The starting design is a nanobody (VHH) with no settled place on its target, a DUF465 domain-containing protein from Aureimonas, shown here as what may be a single domain. All structures and changes in binding that follow come from computation, not experiment.

Target: MGDQEQAALRLQASRLRQEHADFDAAINAMELLGCDRLQIQRMKKKKLAVKDRLQDVEDQIIPDISA

Starting design: QVQLQESGGGLVQPGGSLRLSCTASESISLFIMMGWYRQISGKERELVARIIVPPGYMDYSDSVKGRFTITRDNTKNTVYLQMNSLKRGDTAVYYCNAVKIIGGDIEEIWGQGTQVTVSS

This is the structural model for those sequences.
Amino acid sequence: MGDQEQAALRLQASRLRQEHADFDAAINAMELLGCDRLQIQRMKKKKLAVKDRLQDVEDQIIPDISA
Amino acid sequence: QVQLQESGGGLVQPGGSLRLSCTASESISLFIMMGWYRQISGKERELVARIIVPPGYMDYSDSVKGRFTITRDNTKNTVYLQMNSLKRGDTAVYYCNAVKIIGGDIEEIWGQGTQVTVSS
């Protein structure tokens, strides 16, 4: 896999990590605000889907052991 | 303090369309969530649609899926709810809602509400 492909994967992983963190913050806020439990469960499912995509992307990244 | 101003409510016939607007007094990029709730007379306030602002994920109640669309315009600090194929059961007061984090605390902000009436 080429260097440009690896850079694109790392960028995608960075975006997915941020997306996961944003869902996590939203879910925590929904729980503290007492939002409907089914709504919270839907958000948790979406967060898990983002994590699954992140793991798929991360599995394709060659670790940078020189840094 | 953040203020939300709703507009666009009114009277419409079944099958008709309305577009609600919610303008924030601050940049909407500062919120973690924005959305619309409604209160049907005699019932509790319920979610209609929301955006988790980053990353832009949209969530809809099952009763409006396929008929309503939530969108945002960061340059106008406005979130829209396009309501198509309106039914009498959509009659409610619609409230804009936003959530932000200030100094580690969560702040929930509500608009004053706009009446939507679906009647022939």

Residues are numbered sequentially along each chain, not by an antibody scheme. Each variant is built on and compared with the reference, the best design so far.

The first variant combines I32S in CDR1 with I106L and E108D in CDR3, where no contacts can yet be assigned. It comes out behind in the prediction. Its placement is also uncertain, so there is no interface to explain the result.

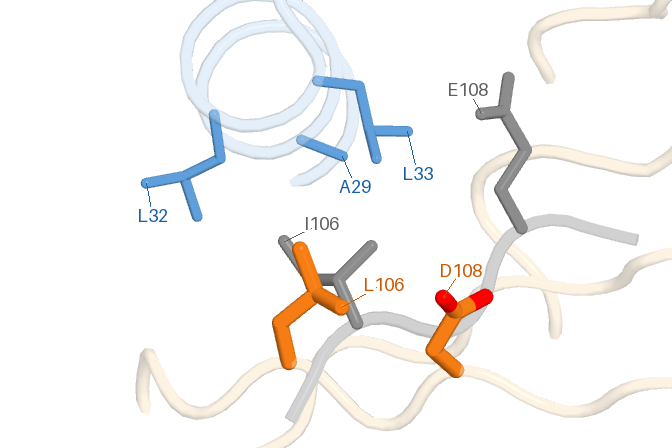
I106L and E108D near target Ala29, Leu32 and Leu33, with old side chains in gray, new ones in orange and target residues in blue. Each close-up shows one of several predicted models, with close polar atoms joined by dashes; a bond that most other predictions lack is treated as absent in the text.

E108P alone replaces the same CDR3 glutamate, which has no known partner. The modelled interaction gets weaker. Proline removes a charge and restricts the backbone, but without a reliable pose neither can be blamed.

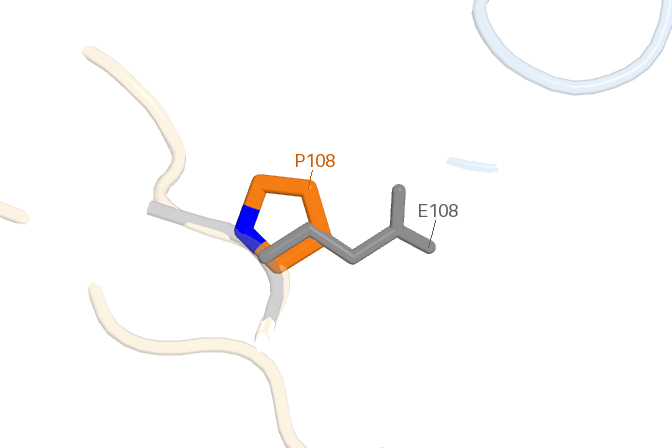
E108P, with the old binder laid onto the new pose and no target residue close enough to draw.

M33F exchanges a flexible CDR1 methionine, likewise without assigned contacts, for an aromatic ring. The prediction puts this variant behind. The binder still has no definite position, and the cause is unclear.

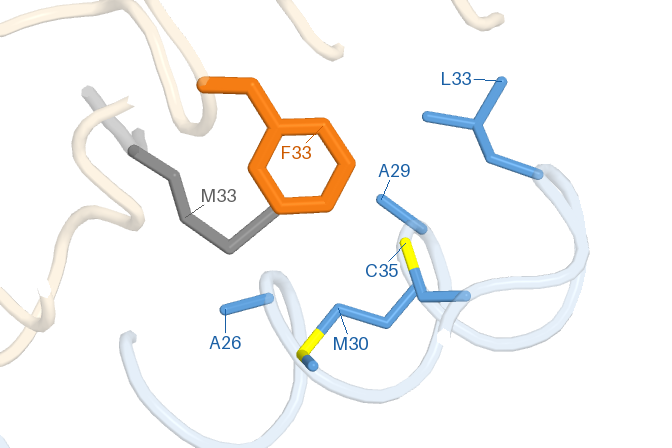
M33F with target Ala26, Ala29, Met30, Leu33 and Cys35.

P54G removes the first of two consecutive prolines in CDR2, again with no known partner. The modelled interaction gets much stronger, and the variant becomes the reference. The binder now settles on a largely helical surface of the target, with Gly54 just grazing target Asp22. So light a contact is unlikely to account for the gain. More probably, glycine permits a backbone shape that lets neighboring CDR2 residues reach the target.

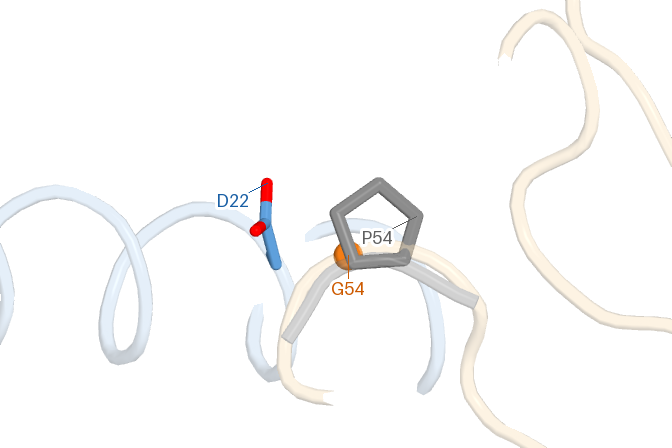
P54G with target Asp22.

G54A adds a methyl group to that glycine at the edge of target Asp22. The variant falls far behind in the prediction. Ala54 packs against Asp22, and binder Lys65 comes near target Arg42, bringing two positive charges together. That repulsion may contribute, but the results for both proline and alanine suggest that this position needs glycine's small size or backbone freedom.

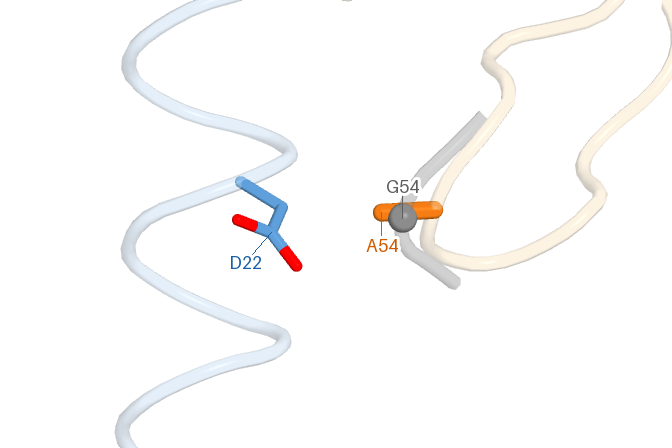
G54A with target Asp22.

M58P in CDR2 and K100R in CDR3 change two residues that make no lasting contact with the target. The pair comes out ahead in the prediction, and both edits enter the reference. Neither new residue makes steady contact either. Proline might stiffen CDR2 in a useful shape, but the contacts offer no explanation, and the two effects cannot be separated.

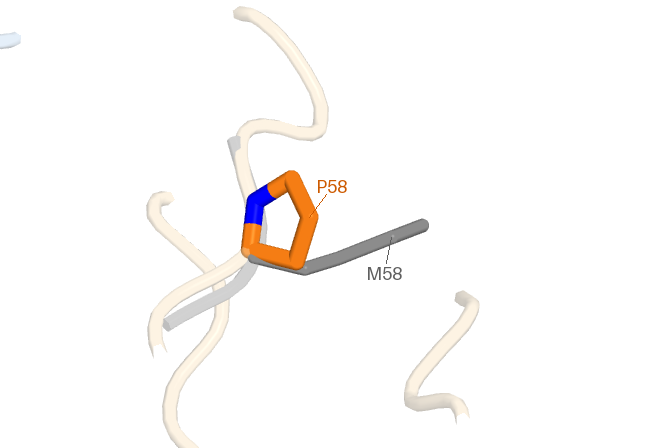
M58P, with no target residue close enough to draw.

E108Y puts an aromatic ring in place of the glutamate that now lies against target Leu33. The modelled interaction becomes much weaker, and the binder no longer has a dependable pose. Although a ring might seem a good partner for leucine, this spot may lack room for one.

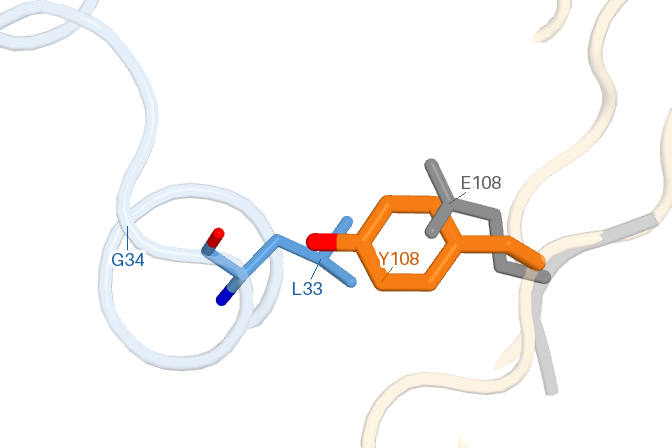
E108Y with target Leu33 and Gly34, the variant laid onto the earlier design's pose.

I52A, G54F and Y57W reshape CDR2. Binder Ile52 packs against target Phe23, Ala26 and Met43, Gly54 skims Asp22, and binder Tyr57 rests on target Phe23, Met43 and Lys46. This variant ends up far behind in the prediction, with no reliable placement. Shrinking one hydrophobic side chain while enlarging two neighbors probably spoils the fit around Phe23 and Met43, although losing the glycine could be enough.

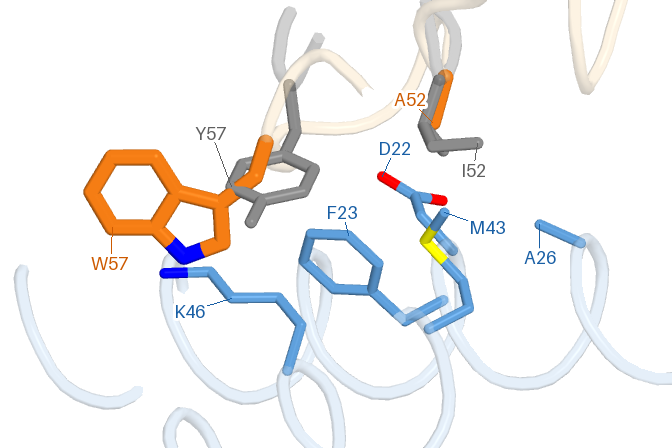
Y57W and I52A with target Asp22, Phe23, Ala26, Met43 and Lys46, the variant laid onto the earlier design's pose.

M33F returns, now in a binder whose Met33 packs against target Met30. The modelled interaction weakens sharply. Phe33 reaches target Ala26 and Ala29 as well as Met30, binder Ile32 gains Ala29, and binder Ile101 gains Ala29 and Leu32. However, the binder's framework Leu47 leaves target Gln39, its Arg50 loses a hydrogen bond to Gln39, and its Asp59 loses a salt bridge with target Arg42. The ring seems to shift the binder, adding packing on one side at the expense of polar bonds on the other.

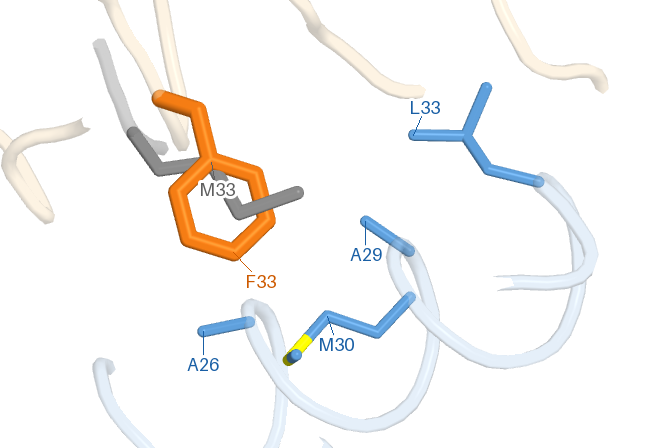
M33F with target Ala26, Ala29, Met30 and Leu33.

R50Y, Y57L and I106T alter three contacts: Arg50's hydrogen bond to target Gln39, Tyr57's packing on target Phe23, Met43 and Lys46, and Ile106's on target Ala29, Leu32 and Leu33. The prediction places the variant far behind. No pose can be trusted, plausibly because several supports are disturbed at once, so no single edit can be blamed.

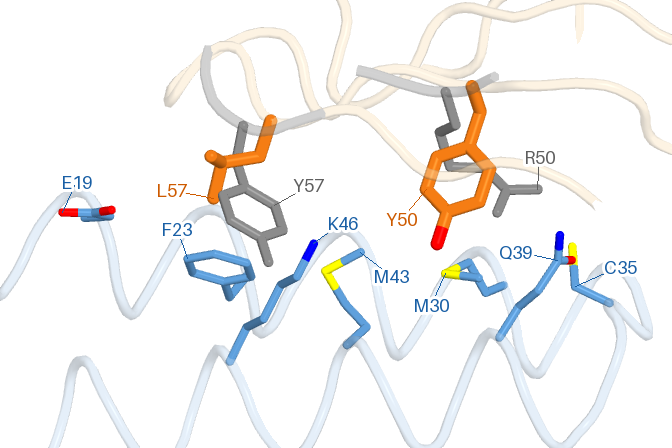
Y57L and R50Y with target Glu19, Phe23, Met30, Cys35, Gln39, Met43 and Lys46.

E108W brings the largest side chain to the position where glutamate touches target Leu33. The modelled interaction gets much weaker. The binder adopts a different pose, with Trp108 against target Asp22. Together with the tyrosine result, this suggests that the reference pose cannot accommodate a large ring here.

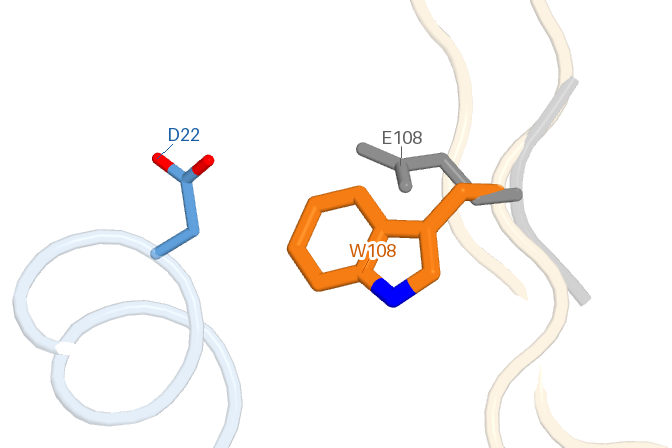
E108W with target Asp22, the old binder laid onto the new pose.

L30S, V53I and I101N change one residue in each CDR, none in steady contact with the target. The variant comes out ahead in the prediction, and all three edits are carried forward. The new residues also stay off the target, while binder Ile32 loses its contact with target Ala25. Making two noncontacting hydrophobic residues polar may suit their surroundings, but the contacts do not explain the gain.

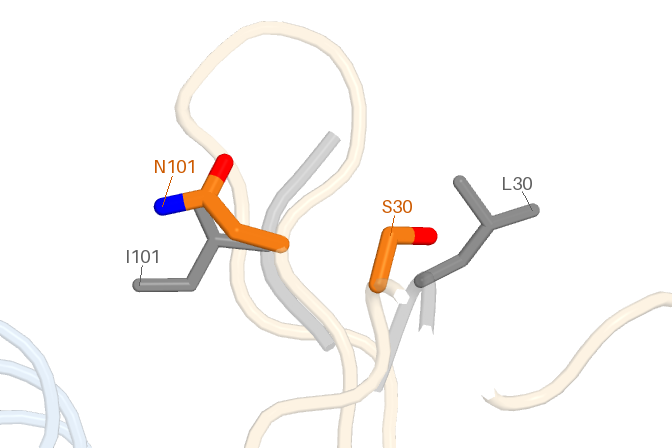
I101N and L30S, with no target residue close enough to draw.

P55S, Y57T and D59N act on CDR2. Pro55 packs against target Glu19, Asp22 and Phe23, and Tyr57 against target Phe23, Met43 and Lys46, while Asp59 pairs with target Arg42 and touches Met43. In the prediction, the variant drops far behind. Ser55 keeps Glu19 and makes a backbone hydrogen bond to Asp22, and Thr57 retains only Phe23. Asn59 still touches Met43 but trades the salt bridge for hydrogen bonds to target Gln39 and Lys46. Binder Ile32, Met33 and Ile52 gain target Ala25, Ala26 and Asp22, respectively. These additions apparently cannot replace the lost hydrophobic cover and charge pairing.

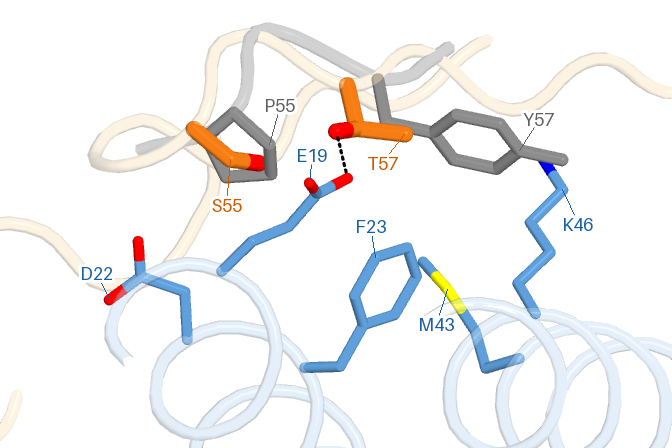
P55S and Y57T with target Glu19, Asp22, Phe23, Met43 and Lys46.

F31G, M33L and N101D involve one steady contact, between binder Met33 and target Met30. The modelled interaction is much weaker. Gly31 brushes target Asp22, Ala25 and Ala26, Leu33 of the binder packs on target Ala26 and Met30, and Asp101 stays clear. Removing the phenylalanine may unsettle CDR1, or branched leucine may fit less well than methionine, but the contacts do not identify a cause.

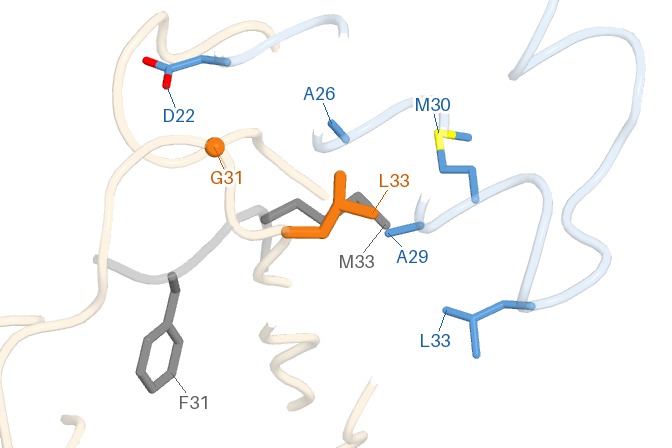
M33L and F31G with target Asp22, Ala26, Ala29, Met30 and Leu33.

M33Q, R50Y and Y57Q replace the methionine on target Met30, the arginine bonded to target Gln39, and the tyrosine on target Phe23, Met43 and Lys46. This combination comes out far behind in the prediction. Gln33 only skims target Ala26 and Met30, and Tyr50 packs on Met30, Gln39 and Met43 without the hydrogen bond. Gln57 and binder Asp59 both lose Met43. Polar glutamines are probably poor substitutes on this hydrophobic surface, though the lost bond may matter too.

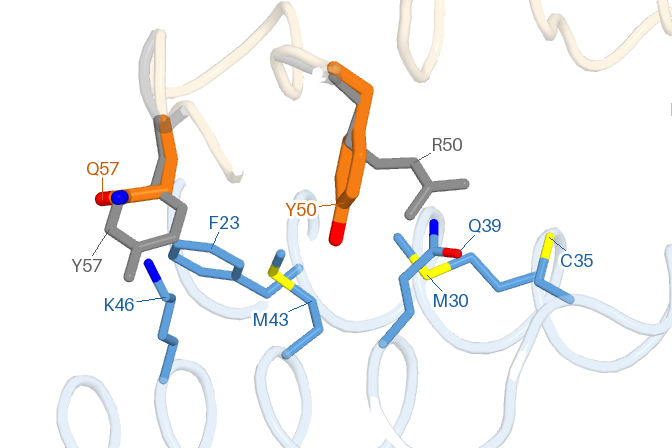
R50Y and Y57Q with target Phe23, Met30, Cys35, Gln39, Met43 and Lys46.

P55V and I106F change the proline on target Glu19, Asp22 and Phe23 and the isoleucine now on target Ala29 and Leu33. The modelled interaction gets weaker. Val55 keeps all three partners and adds a backbone hydrogen bond to Asp22, while Phe106 touches target Asn28, Ala29 and Leu32 but leaves Leu33. Binder Ile32 gains target Ala25, and binder Ile52 gains Asp22. The cost may lie in losing proline's rigidity or the packing on Leu33.

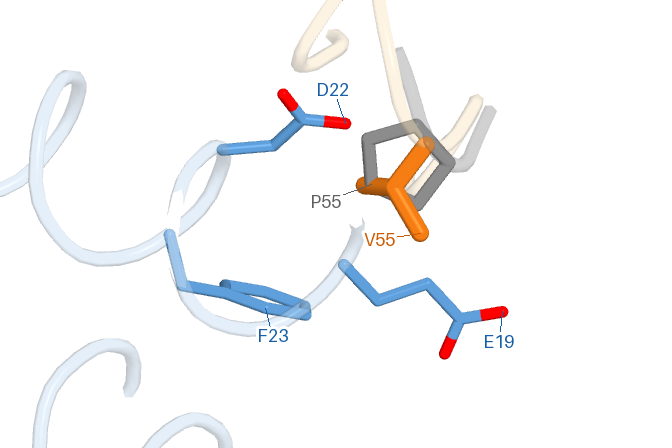
P55V with target Glu19, Asp22 and Phe23.

R50Q, V99A and E108D shorten the side chain bonded to target Gln39 and two that pack on target Leu33. The variant comes out about level in the prediction, and the reference stays. Gln50 preserves the hydrogen bond, Asp108 keeps Leu33, and Ala99 only just reaches it. Binder Tyr37 adds a hydrogen bond to Gln39, while binder Met33 and Asp59 gain packing on target Ala29 and Arg42, respectively. Hydrogen bonding may matter more than charge at position 50, although gains and losses could be cancelling.

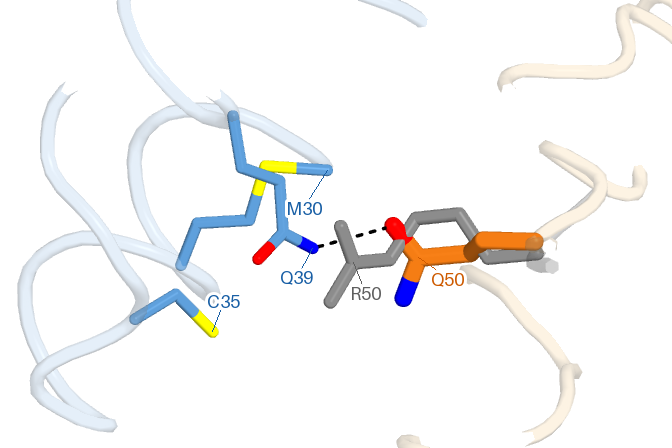
R50Q with target Met30, Cys35 and Gln39.

I32V and P55Y trim the isoleucine on target Ala26 and enlarge the proline on target Glu19, Asp22 and Phe23. The prediction leaves this variant far behind. Val32 touches target Ala25 and Ala26, and Tyr55 keeps the proline's partners while adding the backbone bond to Asp22. Binder Ile52 gains Asp22, and binder Ile106 gains target Leu32. Serine, valine and tyrosine at position 55 all make that bond in variants that fall behind, suggesting that proline's shape is worth more, though none is tested alone.

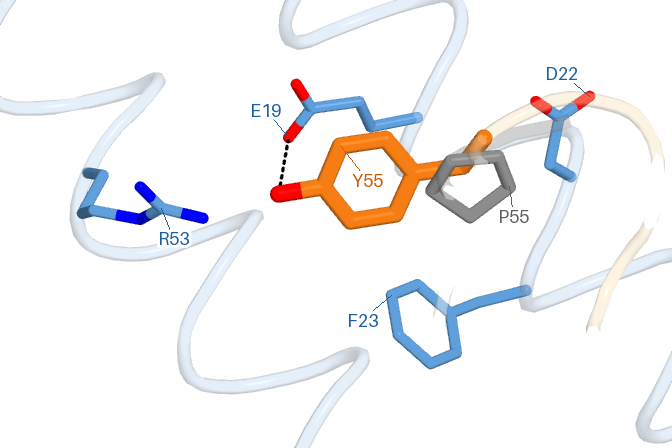
P55Y with target Glu19, Asp22, Phe23 and Arg53.

The best design carries L30S, V53I, P54G, M58P, K100R and I101N. It comes out far ahead of the start in the prediction and has a confidently modelled interface, although none of the edited residues is among its main contacts.

Final design: QVQLQESGGGLVQPGGSLRLSCTASESISSFIMMGWYRQISGKERELVARIIIGPGYPDYSDSVKGRFTITRDNTKNTVYLQMNSLKRGDTAVYYCNAVRNIGGDIEEIWGQGTQVTVSS

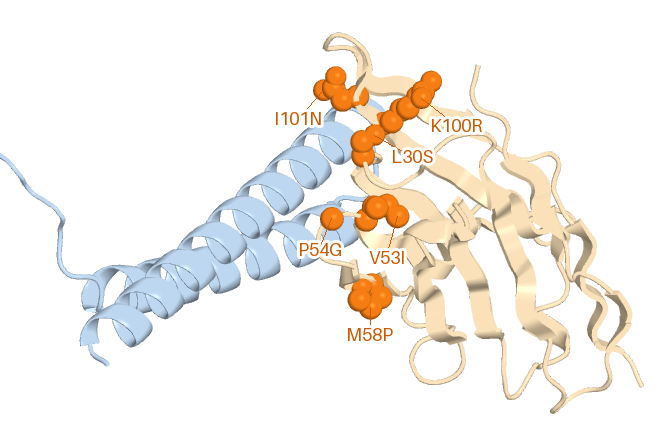
The final complex, with the target in pale blue, the binder in pale orange and side chains that differ from the start as orange spheres.

Against this target, the predictions favor a closely fitted hydrophobic interface supported by polar bonds. In CDR2, binder Ile52 and the ring of Tyr57 cover target Phe23 and Met43, with Pro55 resting on target Glu19, Asp22 and Phe23. Glycine at binder position 54 is the clearest single preference. In CDR1, Ile32 meets target Ala26 and a flexible Met33 suits target Met30. In CDR3, aliphatic Val99 and Ile106 gather around target Leu33 with a modestly sized acidic residue at 108.

On the polar side, the predictions favor a hydrogen-bonding arginine, or possibly glutamine, at binder position 50 for target Gln39, which binder Leu47 also touches, and an aspartate at 59 for target Arg42. They disfavor aromatic rings at binder positions 33 and 108, even a small side chain at 54, and combinations that replace Pro55 or Tyr57. Added contacts are a poor guide when they displace the existing fit.